Substitutions in a minibinder against PqqD

The target was the bacterial pyrroloquinoline quinone biosynthesis peptide chaperone PqqD.

Target sequence: MTTPHATPQAIPRLRRGVRCAYDRTRDTDVVLFPEGVLLLNPTASAVLDACDGATSIAAITHTLATEFHGVQATDILDLLTRLAARRVVDLD

Starting binder sequence: SALRRERYREGGELFSFEVVESPDEIARILRELFEREAKRPDPDIDLLFDLVDKMVSVKERAGLDTDELRGLYEFTRRLRRRKKARKAQ

A model of the two together, with the target as the first chain:
């Protein structure tokens, strides 16, 4: 078994039971998932907003690079791998 | 959101998240989200149920009392009934 390196061609999606809500009090996005609650910084929130089950990581990277300075595919892959480990997203 | 792009590296990472660990903090966040959503003109009923369910789960795991959450559950059920009645008019 190779190391679980998601590739830029992978198409991420939110796992079943995951919901996103905006917390106006904290001005932050909140992710509700079966095991708990996450608070996302704005850039991570933008990545999760793009996890629609139809857009590759490469395409997500391209879009976010127009919105945020210094975005690289490896940063997004690392974020999504960490979220997948917590069963928030599905990479395959 | 898009108008307020910030250039930052939080702990050296462009993308980050924080896992909320404290049961009290989690419950407070969930309660605030519930109250704000419940006041909207057309509340997302499924979200309200999800929020109450998570508050119950968090408190039960921490050995905390969940009796007050019963009222939020019944409130959500009443909102659902009122929403259905309005659509049936």
């Amino acid at each position: 078994m190779t190391t679980p390196h998601a590739t830029p061609q992978a198409i991420p999606r939110l796992r079943r039971g995951v919901r996103c809500a905006y917390d106006r009090t904290r001005d932050t996005d909140v992710v509700l998932f079966p095991e708990g609650v996450l608070l996302l910084n704005p850039t991570a929130s933008a990545v999760l907003d793009a996890c629609d089950g139809a857009t590759s990581i490469a395409a997500i990277t391209h879009t976010l690079a127009t919105e945020f300075h210094g975005v690289q595919a490896t940063d997004i892959l690392d974020l999504l791998t960490r979220l997948a480990a917590r069963r928030v997203v599905d990479l395959d | 959101s898009a108008l307020r792009r910030e250039r930052y590296r939080e702990g050296g990472e462009l993308f980050s998240f924080e896992v909320v660990e404290s049961p009290d903090e989690i419950a407070r966040i969930l309660r605030e989200l519930f109250e704000r959503e419940a006041k909207r003109p057309d509340p997302d009923i499924d979200l309200l149920f999800d929020l109450v369910d998570k508050m119950v789960s968090v408190k039960e795991r921490a050995g905390l009392d969940t009796d007050e959450l019963r009222g939020l559950y019944e409130f959500t059920r009443r909102l659902r009934r009122r929403k259905k009645a309005r659509k049936a008019q």

Every structure and outcome described here is a computed prediction, and none was measured in an experiment.

Trial 1. Following F15Y + S16E + I29A, the binder was predicted to bind more weakly than the starting design, which was retained. Binder F15 had reached from a loop into a largely hydrophobic pocket formed by target T43, A44, V47, V71, D75, I76 and L79. Tyrosine stayed there but lost A44 and V71, and neighboring binder L14 lost its backbone hydrogen bond to target T43. On the binder's second strand, E16 kept the backbone pairing with target N41 but not serine's other hydrogen bonds to it. On the first helix, A29 gave up packing against target V30 and L39. Any of these losses could have contributed.

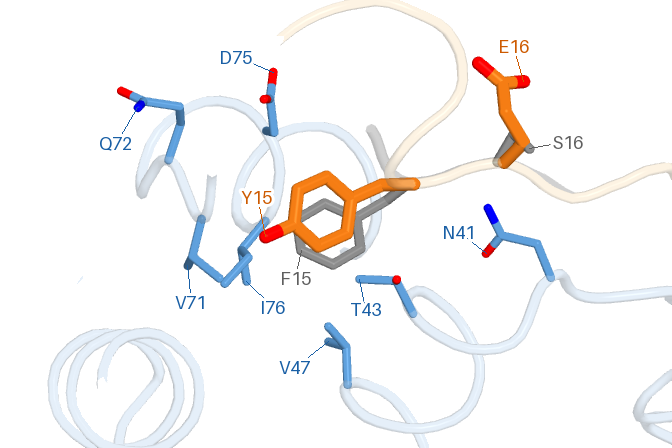
F15Y and S16E near target N41, T43, V71 and D75, with old side chains in gray, new ones in orange and target residues in blue. The close-ups each come from a single predicted structure, whose polar contacts are dashed; the text goes by what most predictions agree on, which may be fewer bonds.

Trial 2. L47F, when compared with the starting design, produced tighter predicted binding and was carried forward. In the binder's second helix, leucine had rested against target R19 alone, whereas phenylalanine also reached target L32. Binder L30 gained contact with L32 as well, while binder K54 lost it. The broad aromatic ring probably covered the arginine side chain and its nonpolar surroundings better than leucine had.

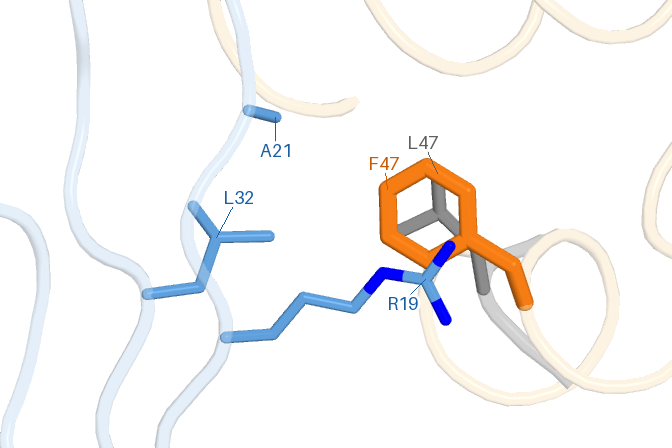
L47F with target R19, A21 and L32.

Trial 3. The takeaway for R36N was that predicted binding held about steady, so the substitution was not kept. Binder R36, in the first helix, had lain against target R24, bringing like charges together. The shorter, neutral asparagine only grazed R24. Relief from repulsion may have been offset by the loss of packing.

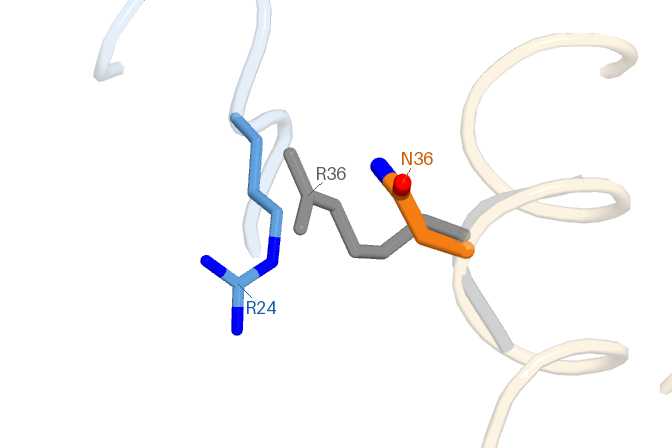
R36N beside target R24.

Trial 4. With G12N + I26V + R36N engineered in, the binder was modelled as a tighter partner and became the best design so far. Binder G12, in a loop, had made no lasting contact, but asparagine settled against target D75. In the first helix, V26 packed against target G36 and V37, where isoleucine had only brushed V37. This time binder N36 formed a hydrogen bond to target T25. Since R36N alone had made little difference, the gain probably required at least one of the other substitutions.

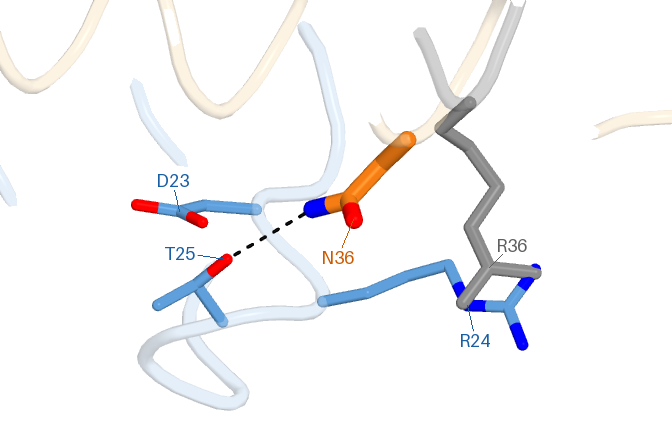
R36N with target D23, R24 and T25.

Trial 5. Incorporating R7V + K54R boosted predicted affinity, and both substitutions were carried forward. Position 7, on the binder's first strand, had no persistent target contact before or after. In the second helix, R54 packed against target L32 as lysine had, and added a hydrogen bond to the backbone of target G17. Arginine's long reach and hydrogen-bond donors suit an exposed backbone carbonyl, making K54R the more plausible contributor, although it was not tested alone.

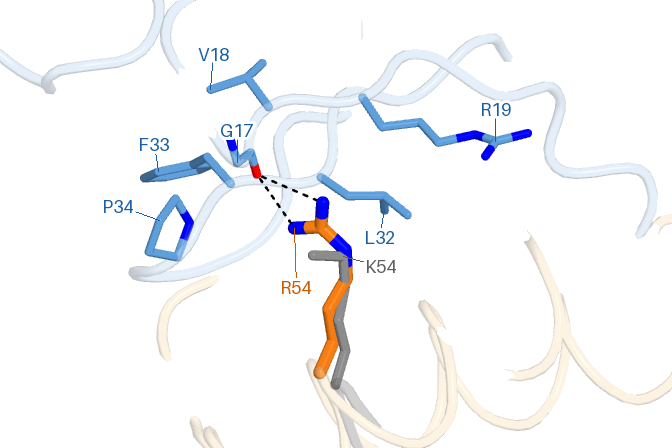
K54R with target G17, R19, L32 and F33.

Trial 6. Variant F47Y came out roughly level with the best design so far in predicted affinity and was not adopted. Tyrosine kept the packing against target R19 and also touched target A21. The salt bridge to R19 passed from binder D44 to binder D50, and binder R54 came close to the same positive charge. The site appeared to accept either aromatic ring, with no net benefit from the hydroxyl.

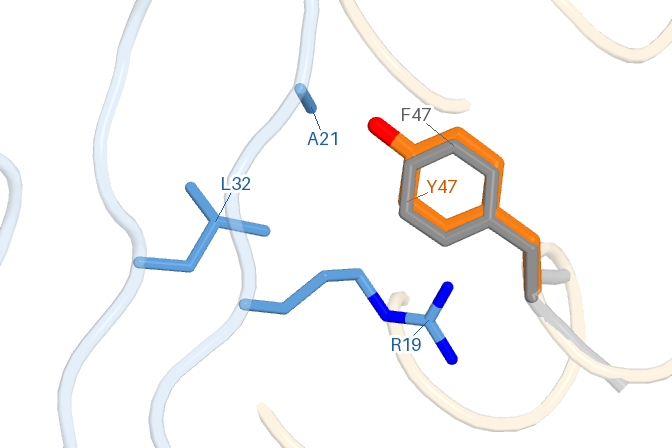
F47Y with target R19, A21 and L32.

Trial 7. Following G11A + F47V, the binder was computed to bind more weakly, and the pair was dropped. Binder loop position 11 went from a marginal contact with target R82 to none. The short V47 scarcely reached target R19, and the salt bridge from binder D44 to R19 disappeared. This fitted a preference for a large ring at position 47, though replacing a flexible loop glycine may have carried its own cost.

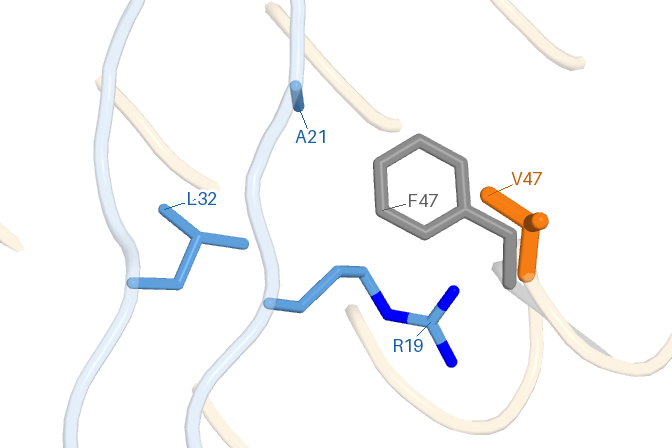
F47V with target R19, A21 and L32.

Trial 8. E21V, set against the best design so far, produced about equivalent predicted binding and was not retained. Binder E21, in the loop after the second strand, had formed a salt bridge with target R86, while valine only skimmed target E35. That bridge seemed dispensable, perhaps because binder Y8 and E10 also engaged R86.

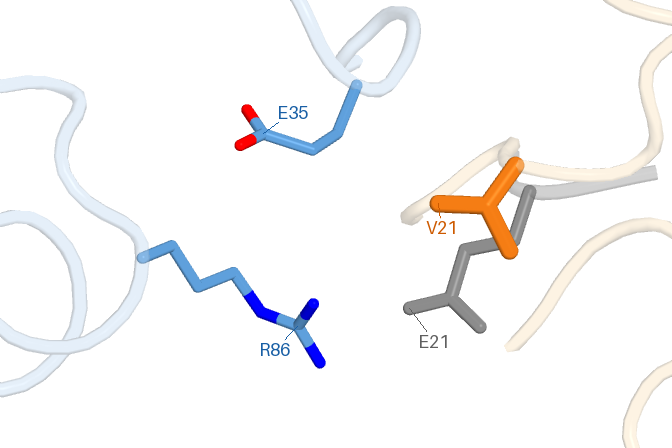
E21V with target E35 and R86.

Trial 9. For F17W + V20W + R54D, predicted binding deteriorated sharply, and the set was discarded. Both tryptophans, on the binder's second strand, preserved the earlier contacts: W17 with target L38, L40, L79 and L83, now joined by R82, and W20 with target V37 and L39. Binder D54 lost the hydrogen bond to target G17 and the packing against target L32. It formed a salt bridge with target R19, but binder D44 lost its own. The clearest losses were at position 54, although strain from the bulky rings could not be excluded.

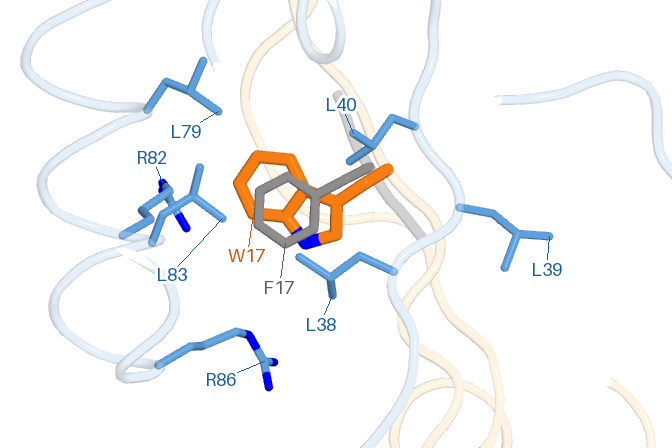
F17W among target L38, L40, L79, R82 and L83.

Trial 10. With E18I + I29V + N36W built in, the binder was predicted to be an essentially unchanged partner, and the best design so far stood. Binder I18 kept both the backbone pairing and the packing with target L39, consistent with a strand position that works mainly through its backbone. Binder V29 held on to target V37 but lost R26. Binder W36 still hydrogen-bonded to target T25 and also lay against R24. The changes may each have been harmless, or may have cancelled out.

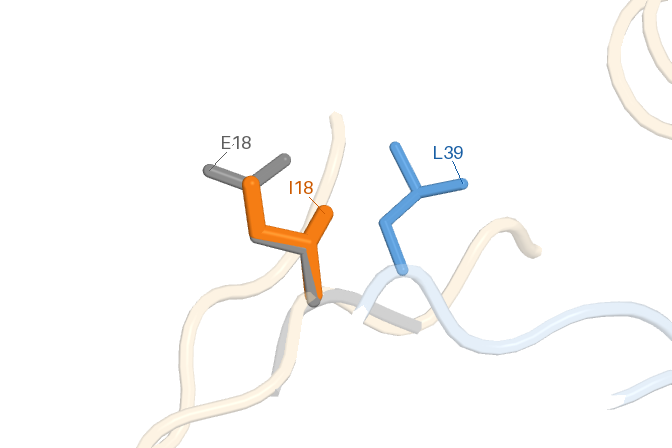
E18I beside target L39.

Trial 11. Incorporating F17L did not appreciably alter predicted affinity, and phenylalanine was kept. Binder F17 had nestled among target L38, L40, L79 and L83, a patch that the smaller leucine touched only lightly. Nearby, binder Y8 traded its hydrogen bond to target R86 for packing against target L79 and R82, and binder E6 replaced E10 in a salt bridge to R86. This rearrangement may have compensated for the missing ring.

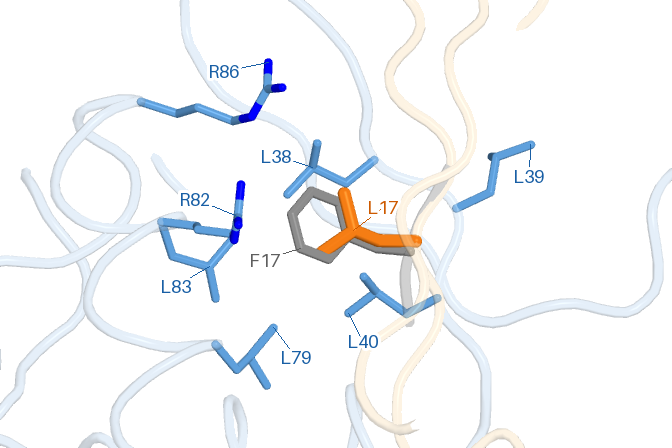
F17L with target L38, L40, L79 and L83.

Trial 12. Variant S16Q + N36E showed approximate parity in predicted affinity and was not taken forward. Binder Q16 kept the backbone hydrogen bonds with target N41, including one that glutamate had lost in trial 1, and replaced serine's side-chain hydrogen bond with packing. Binder E36 gave up the bond to target T25 and leaned against target R24 without forming a salt bridge. Placing an opposite charge beside that arginine brought no evident reward in this combination.

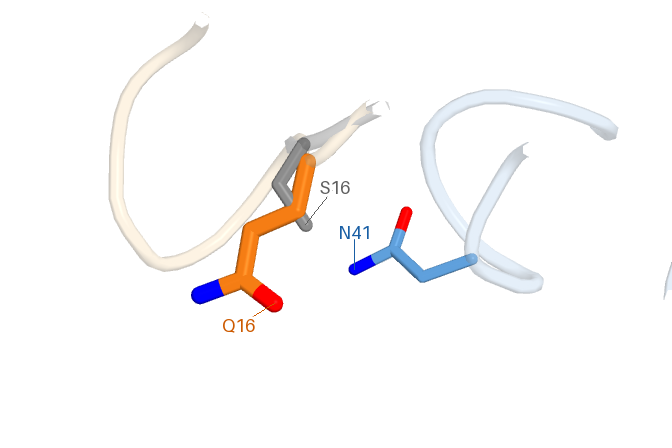
S16Q beside target N41.

Trial 13. Following V19E + K39D + R61V, the binder was expected to bind more weakly, so none of these was kept. On the second strand, E19 still packed against target L38 and turned valine's packing with target R86 into a salt bridge, while binder Y8 and E10 lost their bonds to R86. In the first helix, D39 removed a positive charge near target R24 but gained no contact. In the second helix, V61 lost arginine's hydrogen bond to the backbone of target P34. The lost bonds, or a charge placed against a leucine, may have outweighed the electrostatic gains.

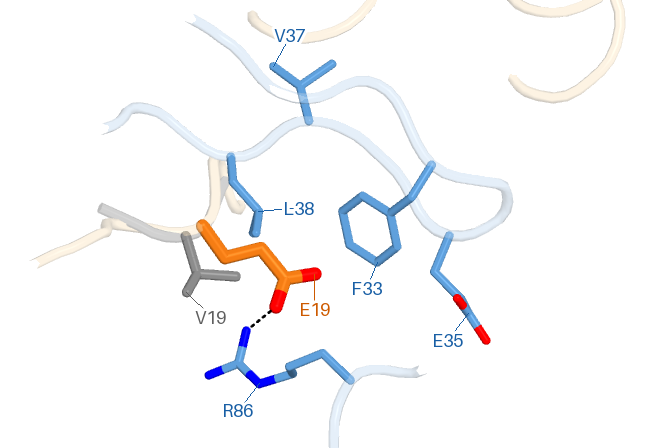
V19E with target V37, L38 and R86.

Trial 14. E10Q + I29W + R61W, compared with the best design so far, produced looser predicted binding and was set aside. Neutral Q10, on the binder's first strand, could not keep the salt bridge to target R86, and binder W61 lost the hydrogen bond to target P34. Binder W29 added target D23 and L39 to isoleucine's contacts, but binder V20 lost its packing against target V37, possibly through crowding. As in trial 13, the decline accompanied the removal of binder R61, though neither trial isolated it.

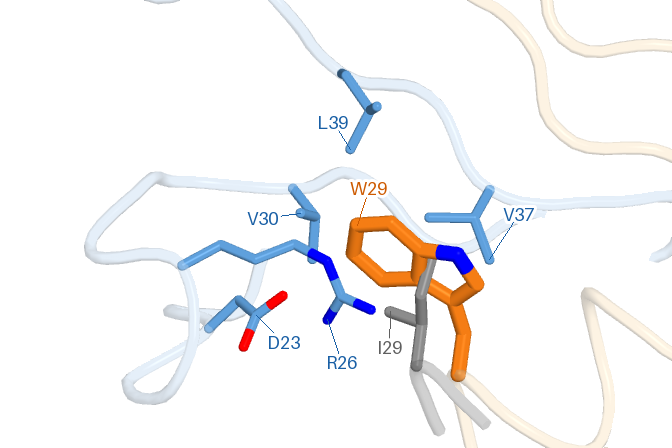
I29W with target D23, R26, V37 and L39.

Trial 15. The result for K39L + R54E was that modelled binding deteriorated, and the pair was rejected. Binder L39 removed the like-charge approach to target R24 and made no stable contact of its own. Binder E54 lost the interactions with target G17 and L32, leaving only glancing contact with target F33 and P34. A carboxylate cannot donate a hydrogen bond to a backbone carbonyl, so R54E was the likelier cause, although the pair was not separated.

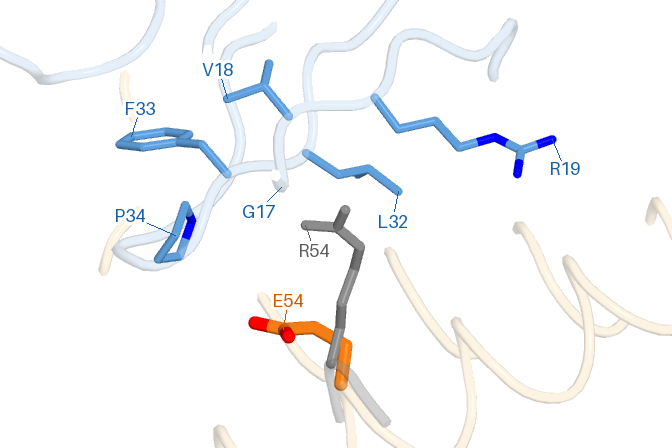
R54E with target G17, L32, F33 and P34.

Trial 16. With E10S + L33F + R54P introduced, the binder was predicted to be a far looser partner, and the variant was discarded. Binder S10 lost the salt bridge to target R86. In the first helix, binder F33 kept target L32 but left D23 for R19 and A21. Binder P54 touched target P34 in place of G17 and L32, and the whole binder shifted on the target. Proline lacks the backbone NH that a helix uses for hydrogen bonding, so distortion of the second helix may have added to these losses.

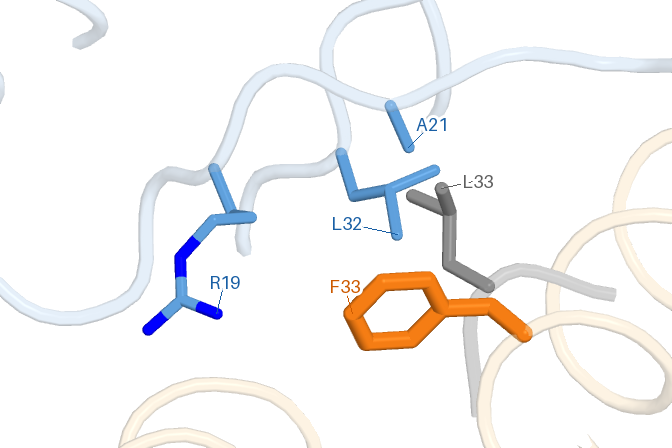
L33F with target R19, A21 and L32, the old binder superimposed on the new pose.

Trial 17. Incorporating E13N left computed affinity about where it was, and the substitution was not kept. Both glutamate and asparagine at this binder loop position made only faint contact with target N41, which suggested that the charge mattered little. Binder Y8 lost its hydrogen bond to target R86 without an evident penalty.

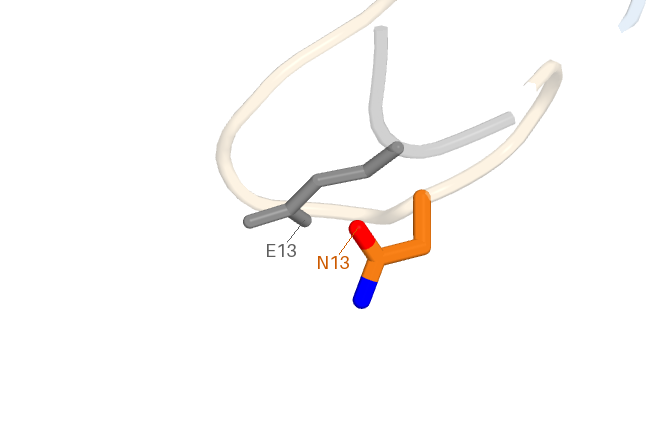
E13N, with no target residue near enough to be drawn.

Trial 18. Variant V20A + I29Q + R54E gave a large loss in predicted affinity and was dropped. Binder A20 kept its backbone pairing with target V37 but no longer packed against V37 or L39. Polar binder Q29 lost isoleucine's contacts with target R26 and V37. Binder E54 retained target L32 and formed a salt bridge with target R19, but lost the bond to G17. The decline was larger than with R54E in trial 15, suggesting that the nonpolar cover over target V37 and L39 also mattered.

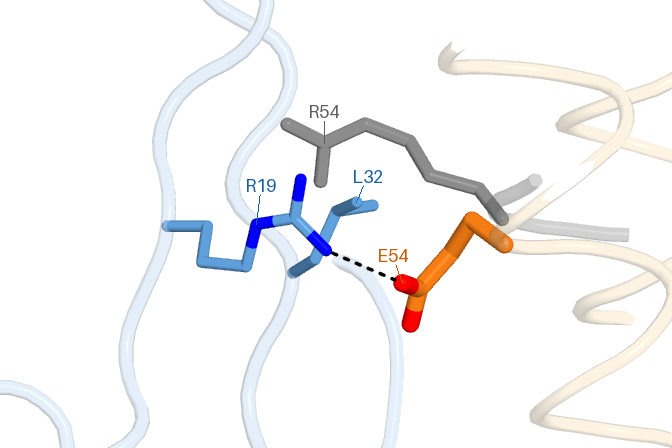
R54E with target R19 and L32, the old binder superimposed on the new pose.

Trial 19. Following L14T, the binder was predicted to bind about as strongly as before, and leucine was retained. Threonine preserved the loop's backbone hydrogen bonds to target N41 and T43 while losing the side-chain contact with target V71. Position 14 therefore seemed to contribute chiefly through its backbone.

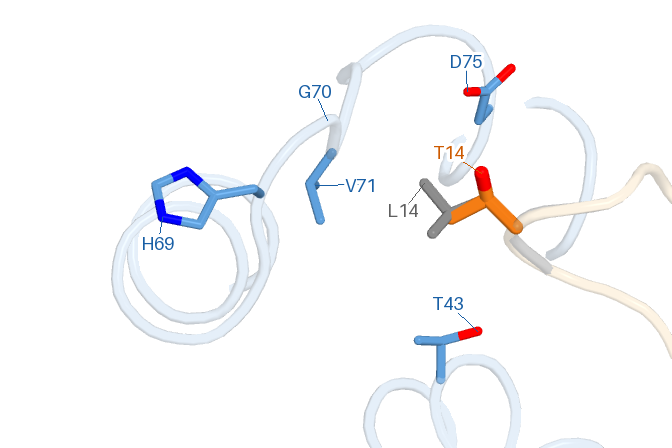
L14T with target T43, V71 and D75.

The best design overall came from trial 5 and carried R7V + G12N + I26V + R36N + L47F + K54R. It was predicted to bind far better than the starting design, with a confidently modelled interface.

Final binder sequence: SALRREVYREGNELFSFEVVESPDEVARILRELFENEAKRPDPDIDFLFDLVDRMVSVKERAGLDTDELRGLYEFTRRLRRRKKARKAQ

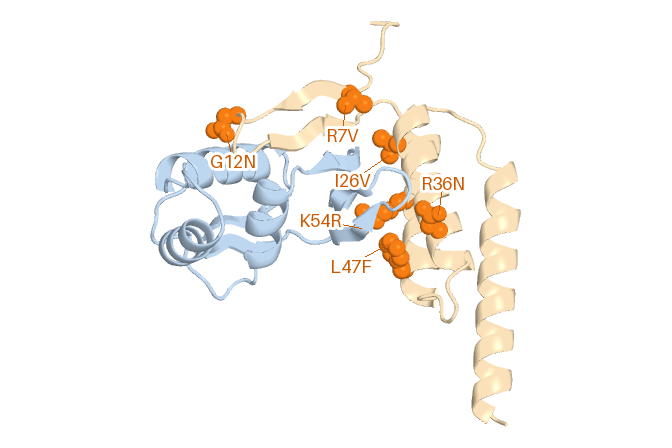
The final complex, with the target in pale blue, the binder in pale orange and side chains that differ from the start as orange spheres.

The predictions favored a binder whose second strand paired, through the backbone at positions 16, 18 and 20, with target N41, L39 and V37. Nonpolar side chains surrounded that pairing: binder F15 in the pocket between the target's helices, F17 or leucine by target L38 and L40, V19 against L38, and medium-sized branched residues at positions 20 and 29 over V37. On the binder's second helix, the preferred designs had an aromatic ring at position 47 against target R19, and arginines at 54 and 61 bonding to the target backbone at G17 and P34. Binder N12 and E10 added polar contacts with target D75 and R86, while positions 13, 14, 18, 21 and 36 tolerated the replacements tried.

The predictions disfavored variants with an acidic residue or proline at binder position 54, valine at 47, tyrosine at 15, glutamate at 16 or 19, or a replacement for E10 or R61. They also went against alanine or tryptophan at 20 or 29, and glutamine at 29. Each of these was tried only alongside other substitutions, so the individual costs remained uncertain, but the most consistent pattern favored keeping arginine at 54 and moderately sized hydrophobic side chains along the target's strand.